# Changing an antibody Fv against a DUF3572 domain-containing protein

The target, a DUF3572 domain-containing protein: MRQSKPSAQAETIALNLLEYIASDGDRLAAFLGTTGFAAGDLRAAAGNPEFLAGVMDYAFGNEPLLVDYASSFRITPEELARAHHQLCGGTM

The starting binder, numbered sequentially along each chain, with its residues marked VH or VL: VH: EVQLQQSGAELVKPGASVKLSCTASGFTENSNDTHWVKQRPEQGLEWIGRIIFILGIIKYDPKFQGKATITADTSSNTAYLQLSSLTSEDTAVYYCARDSSLKYWGQGTTLTVSS VL: DIVLTQSQKFMSTSVGDRVSVTCKASQNINNKLAWYQQKPGQSPKALIYSASTRISGVPDRFTGSGSGTDFTLTISNVQSEDLAEYFCQQSGPFPLTFGGGTKLEIK

Here is the predicted structure of the unmutated complex.
């Protein structure tokens, strides 16, 4: 059975990751450059679970960022993997 | 060259409110966050909160919830700190700082709360 | 809240000496510790972030070390302009917190 919505925990982890990316100019520039997303749309997009799933996908493809984020916020690899699965669970 | 220019010293009465400002200039690309820090001589440095301009997301130290309100005007690259219901405990120097590493600091604004 | 303890409030040294300022965190913060210098009458200036990464333009005589709960800022070949107060700051979980400071006097 397909999950209908991610948990509030998963969305919180992804939103905090977006904040971590956006709070630093170099991290933000790399994110925008890689994803092609427009800076002016980020505020509205932050409320969108599908966008947050994309942020998690970006981080899982960028191990140095993912590791640094996890250590900064004391998130275990298991919590990260669970959040990623819940946000990206099933078919898009 | 990055500069953070803070508003001038304030002398206010207990119970009043005050709004302090911090304007960034000289960036080739703006920092995406502004932090506020309180400094009192014997209590050291206390982080109040920060705003991420591009997201409009604010976080506070719980000790300052209800006391401090952080806002921003992205068009002028200015962050504001409003302090309400002022008491003598609010007498301090208030700094703004930018970058995730708090690399850039303003000159500080001295707030004196006195009857 | 993470408490940062700088056990030495005051330290005195001489030009050319080597001095170490310590900072202990109340819980594991991995490498998320920064060091600041505040000279009399001035704003804080960032020296080190991520425990050991020097900010551009900071002299290489300033080195940061440690991880977990125990951190050290070492100043080699102390100069007269190093007269300042030195603060640690944790940059991991909110709220961000600062150590109480260590005042370095140079004779």

All structures and binding outcomes described here are computed predictions, not measurements.

## The VH loops and VL CDR-L3

Do VH I52V and VL G92L strengthen binding to the target?

Result: Yes, predicted binding strengthens, and both changes are kept. The smaller VH V52 still rests against target A22 and S23, though it leaves E19. VL G92 only grazes target S72, whereas leucine reaches the aromatic rings of Y20 and F73. That added hydrophobic contact is a plausible source of the gain, but neither change is tested alone.

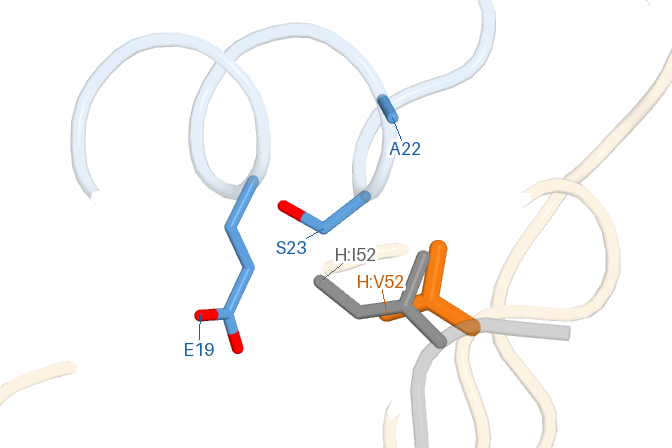
VH I52V, with the old side chain gray, the new one orange, and target E19, A22 and S23 blue. These views use one predicted model apiece and draw its polar contacts as dashes; the text counts only contacts that most of the models share.

Does the combination of VH N30R, D33Y, R50A and I57V tend to improve or spoil binding?

Result: It is predicted to spoil it badly. VH Y33 gains a hydrogen bond to target E19 and VH V57 stays against that residue, but VH A50 cannot replace arginine's salt bridge to it. VH R30 finds no lasting partner, and VH V52 leaves target S23. The lost charge pair may well contribute.

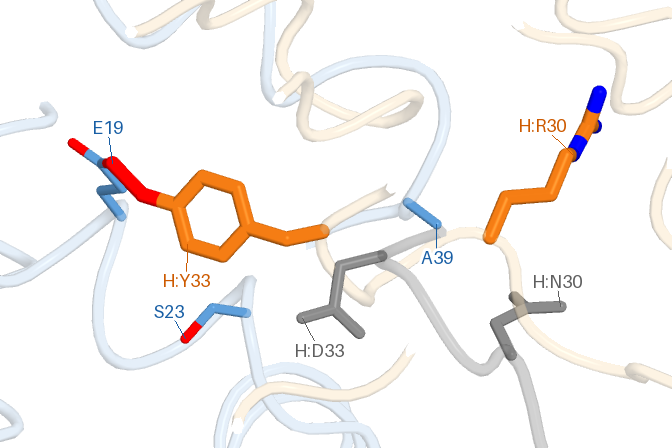
VH D33Y and N30R with target E19, S23 and A39.

Would the VH L55K, G56F mutant bind more weakly or more strongly than the best design so far?

Result: Far more weakly, by prediction. VH L55 had nestled among target L18, E19, A22 and L42, a largely hydrophobic patch likely to suit lysine poorly, while VH G56 had skimmed R43. The mutant cannot be placed reliably, so its contacts are unknown.

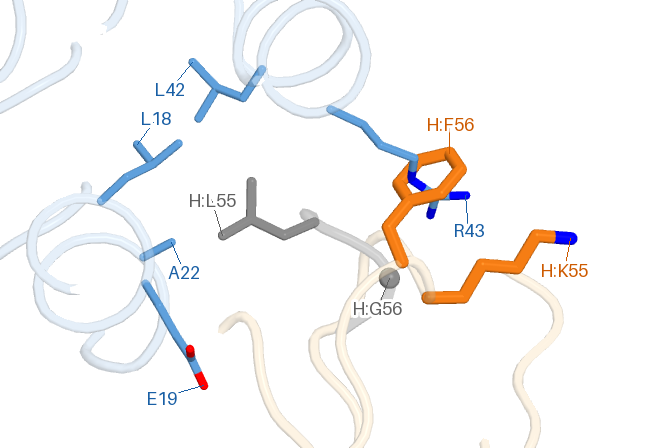
VH L55K and G56F, overlaid on the earlier pose, with target L18, E19, A22, L42 and R43.

True or false: VH I54D with VL N28Q and L92N would cost the binder some binding.

Result: True, predicted binding is lost. VH D54 keeps target A39 but gives up L42. VL N92 trades target Y20 and F73 for contact with S72, including a hydrogen bond to its backbone, and the VL Q28 backbone bonds to target R74. The new polar contacts apparently fail to repay the hydrophobic ones.

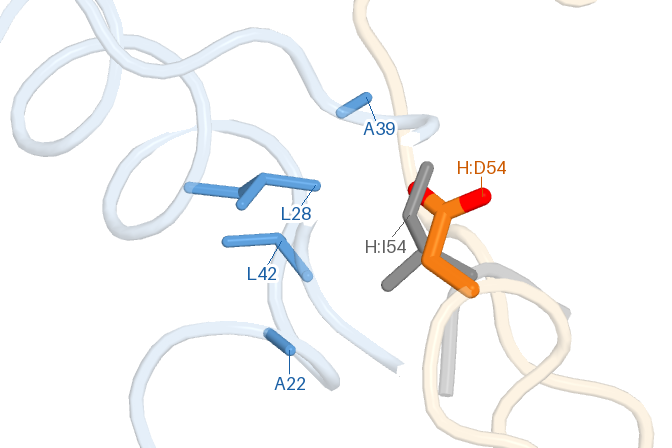
VH I54D with target A22, L28, A39 and L42.

## Around target E19 and D24

Do VH I57E and S100R with VL N28S leave affinity intact?

Result: No, computed affinity drops. VH R100 forms a salt bridge with target E19 and a backbone bond with S23, but abandons serine's hydrogen bond to D24. VH E57 brings a negative charge close to target E19, which probably repels it. The VL S28 backbone bonds to target R74.

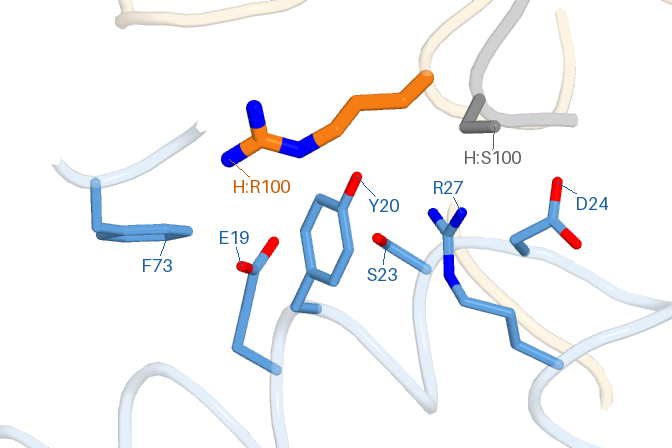
VH S100R with target E19, Y20, S23 and D24.

Does the VH N30D, N32M, I57R mutant hold the target more tightly?

Result: Seemingly not; its modelled grip stays similar, and the changes are not kept. VH R57 adds a salt bridge to target E19, and VH D30 settles against L28. Meanwhile, VH M32 leaves target L28, VH I54 leaves L42, and VL N30 loses its bond to the S71 backbone. Gains and losses may cancel.

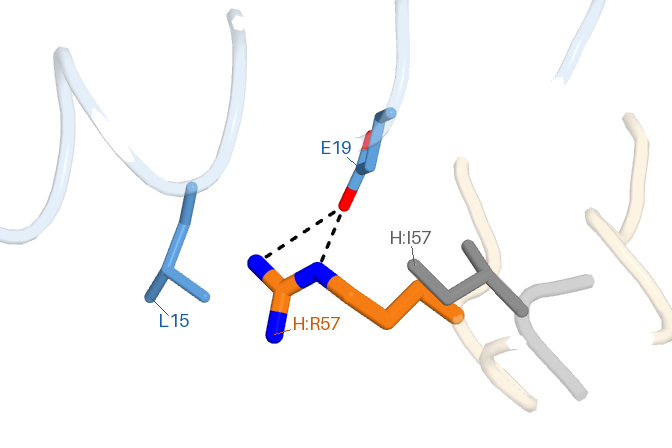
VH I57R with target L15 and E19.

## CDR-H2 and its neighbours

Do VH L55I and VL L92D strengthen binding?

Result: No, predicted binding gets weaker. VH I55 touches the same hydrophobic patch as leucine but lacks its backbone hydrogen bond to target R43. VL D92 lies against target S72 instead of Y20 and F73. As with asparagine, a polar residue here seems a poor match for the rings.

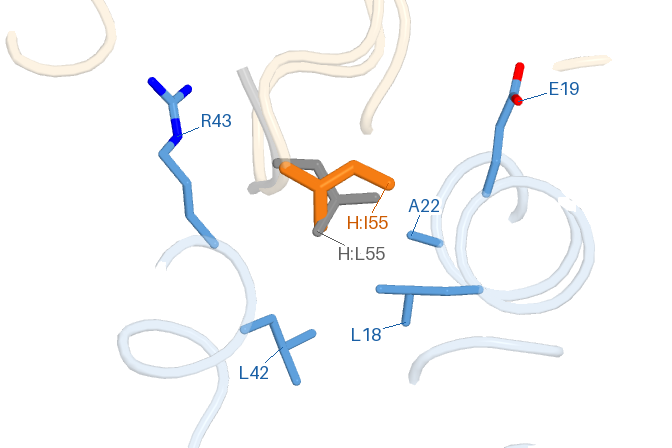
VH L55I with target L18, E19, A22, L42 and R43.

Do VH S31D and G56D tend to improve or spoil binding?

Result: They are predicted to improve it, and both are kept. VH D56 lies against target R43, which glycine only brushed, and their opposite charges may help, although no salt bridge appears. VH D31 just reaches target G25, and VH N30 now presses on G25 and A29. The gain comes despite VH L55 losing its backbone bond to target R43.

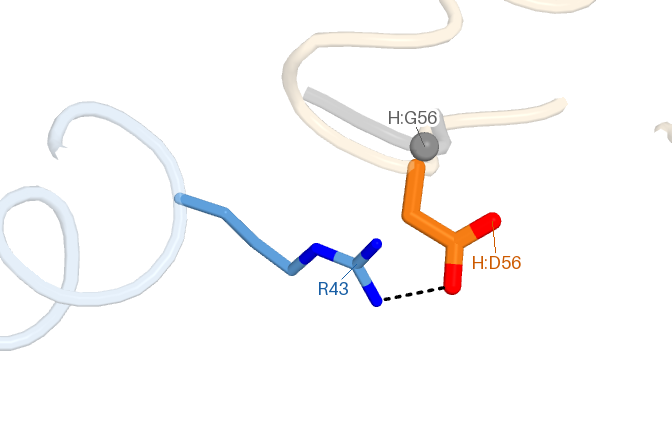
VH G56D with target R43.

Would VH D33T and I54V with VL L92F bind more weakly or more strongly than the best design so far?

Result: More strongly, by prediction, and all three carry forward. VH T33 turns a glancing contact with target S23 into close packing and a hydrogen bond to its backbone. VL F92 covers target S72 and F73, where leucine had by now held only S72. VH V54 touches target A39 and L42 more lightly than isoleucine did, so the other two changes offer the likelier explanation.

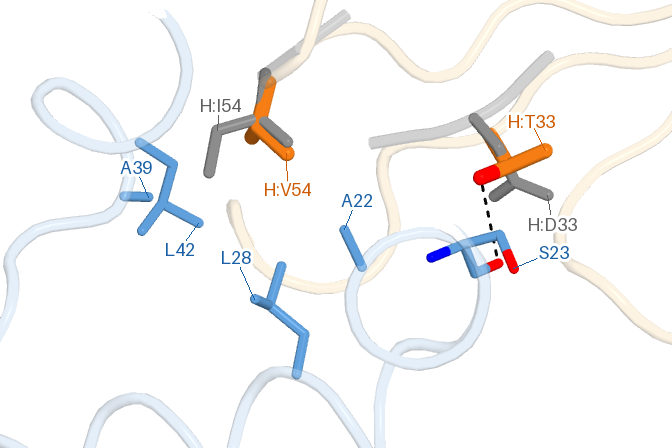
VH I54V and D33T with target A22, S23, L28, A39 and L42.

True or false: VH D31S and L55E would cost the binder some binding.

Result: True, and the predicted loss is large, with no dependable pose. Restoring VH S31 replaces a residue that scarcely meets target G25. The stronger suspect is VH E55, which puts a charge where leucine fitted against target L18, A22 and L42, beside the acidic E19.

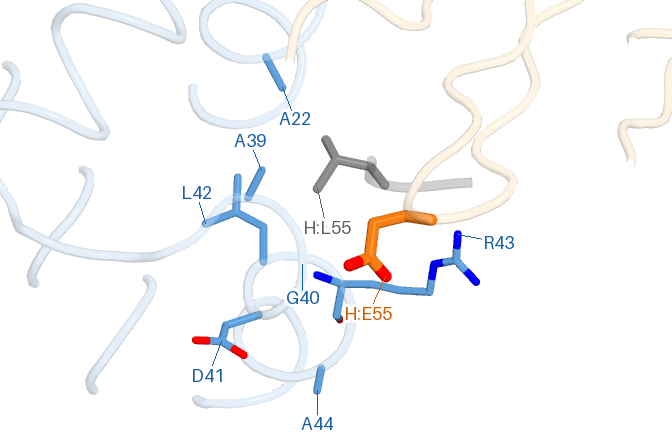
VH L55E, overlaid on the earlier pose, with target A22, A39, L42 and R43.

## CDR-H1, CDR-H3 and the surrounding loops

Do VH N30F, V52S, K59N and S100K leave affinity intact?

Result: No, computed affinity drops sharply. VH F30 extends its position's contacts to target L32, but much else disappears: VH S52 leaves target A22 and S23, VH N59 lacks the E19 salt bridge, and VH K100 lacks the D24 hydrogen bond. VH T33 also loses its bond to target S23, so no single change can be blamed.

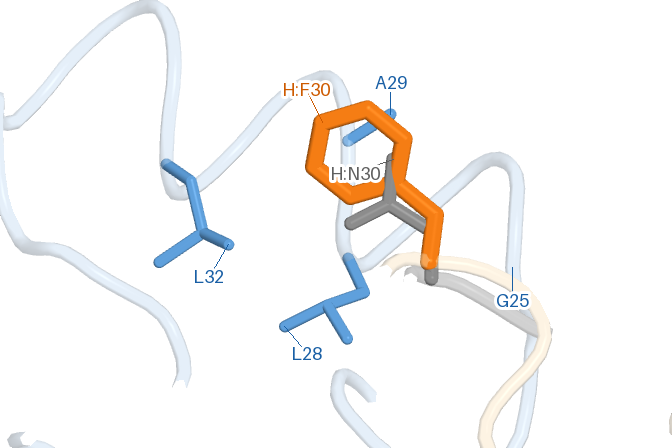
VH N30F with target G25, L28, A29 and L32.

Does the mutant with VH N30A, N32S and S100L and VL I55F hold on more tightly?

Result: Seemingly not; its modelled grip loosens greatly. VH A30 no longer holds target G25, L28 and A29, and VH S32 loses the hydrogen bond to the A22 backbone. VH L100 exchanges target D24 for Y20 and S23, while VL position 55 makes no lasting contact either way. Shortening the two CDR-H1 side chains probably compounds the loss at target D24.

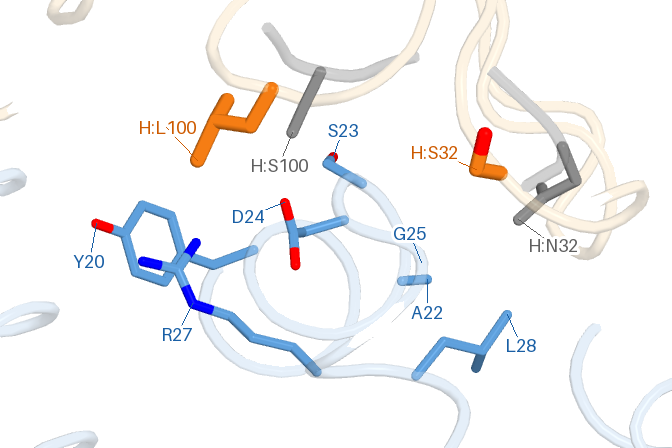
VH S100L and N32S with target Y20, A22, S23, D24 and G25.

Do VH N32M, L55Y and S100K with VL N30Y strengthen binding?

Result: No, predicted binding gets far weaker, and no trustworthy pose emerges. The changes replace the residues that hydrogen-bond to target A22, D24 and S71. Tyrosine may also be too bulky for the site VH L55 occupied, though there are no new contacts to confirm this.

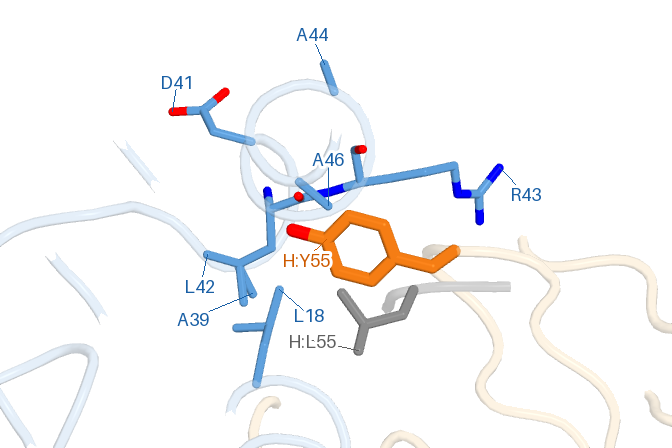
VH L55Y, overlaid on the earlier pose, with target L18, A39, L42 and R43.

Do VH V54L and VL N30K tend to improve or spoil binding?

Result: They are predicted to spoil it. The changed residues do not explain why, since VH L54 rests on target A39 and VL K30 keeps a hydrogen bond to S71. The cost may be indirect: VL N28 and VL K32 lose their bonds to target R74 and Y20, respectively, and VH L55 leaves E19 as VH R50 and VH K59 close in on it.

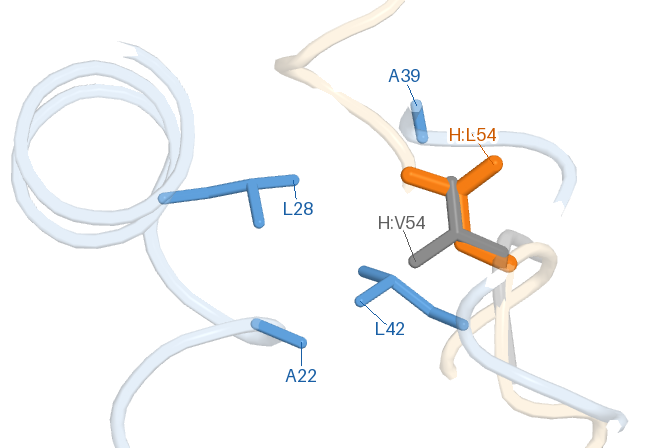
VH V54L with target A22, L28, A39 and L42.

Would VH N30T and K103R with VL I55F and F94L bind more weakly or more strongly than the best design so far?

Result: More strongly, by prediction, and all four are kept. VH T30 covers target G25, L28 and A29 as asparagine did, and VH V54 now sits firmly against L28. The other three positions have no stable target contact before or after, so the contacts explain this gain only in part.

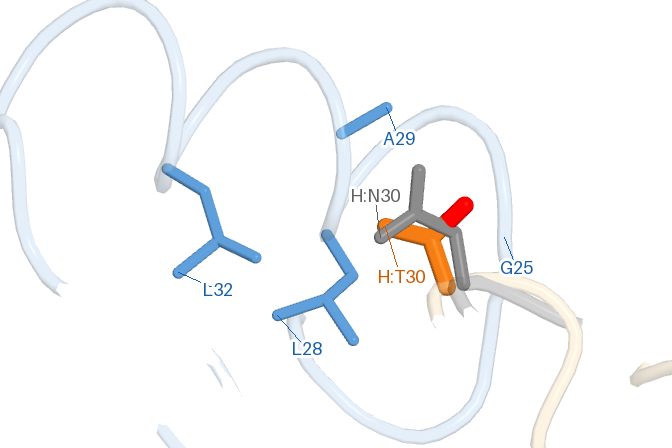
VH N30T with target G25, L28, A29 and L32.

True or false: VH T33L, V52F and S100Y would cost the binder some binding.

Result: True, much of the predicted binding is lost, and the mutant's placement is uncertain. Three compact residues had fitted against target A22, S23 and D24, two of them making hydrogen bonds. Their larger replacements probably crowd this stretch.

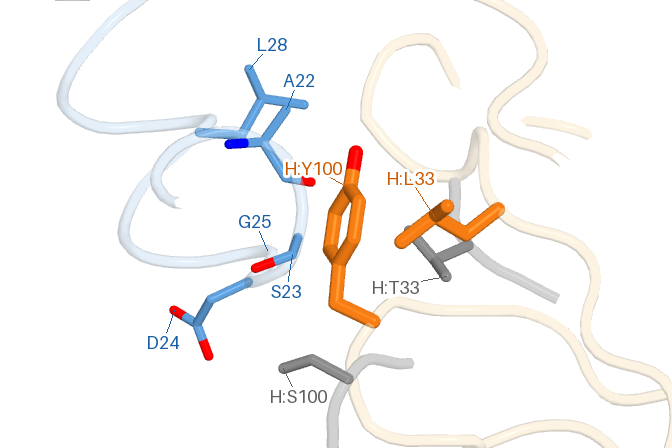
VH S100Y and T33L with target A22, S23, D24, G25 and L28.

## The whole interface

The best design overall is predicted to bind far better than the start, with a confidently modelled interface. It carries VH N30T, S31D, D33T, I52V, I54V, G56D and K103R, plus VL I55F, G92F and F94L.

Its sequence: VH: EVQLQQSGAELVKPGASVKLSCTASGFTETDNTTHWVKQRPEQGLEWIGRIVFVLDIIKYDPKFQGKATITADTSSNTAYLQLSSLTSEDTAVYYCARDSSLRYWGQGTTLTVSS VL: DIVLTQSQKFMSTSVGDRVSVTCKASQNINNKLAWYQQKPGQSPKALIYSASTRFSGVPDRFTGSGSGTDFTLTISNVQSEDLAEYFCQQSFPLPLTFGGGTKLEIK

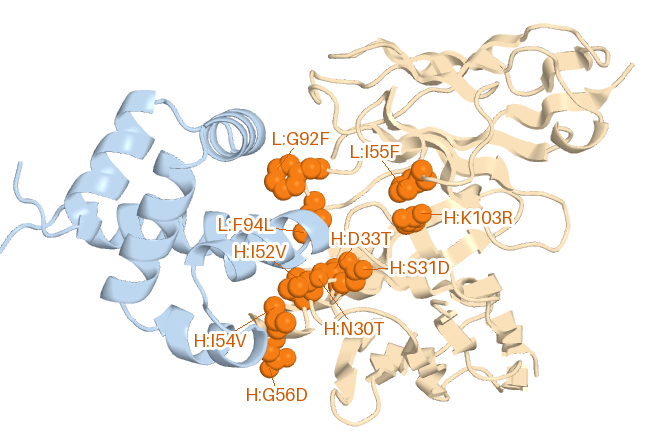
The final complex, with the target pale blue, the binder pale orange, and side chains that differ from the start as orange spheres.

Because every mutant combines changes, preferences at single positions are inferences. The predictions favor leucine at VH 55 against target L18, A22 and L42, and positive residues at VH 50 and 59 to pair with target E19. Along target A22 to A29 they favor compact side chains: VH T30, V52 and V54 for packing, and VH N32, T33 and S100 for hydrogen bonds. Aspartate at VH 56 appears to suit target R43.

On VL, they favor a large hydrophobic residue at position 92 against target Y20 and F73, flanked by the polar contacts of VL N28, N30 and K32 with target R74, S71 and D68, respectively.

They disfavor charged or aromatic residues at VH 55, polar ones at VL 92, bulky ones at VH 33, 52 and 100, and removal of either salt bridge to target E19.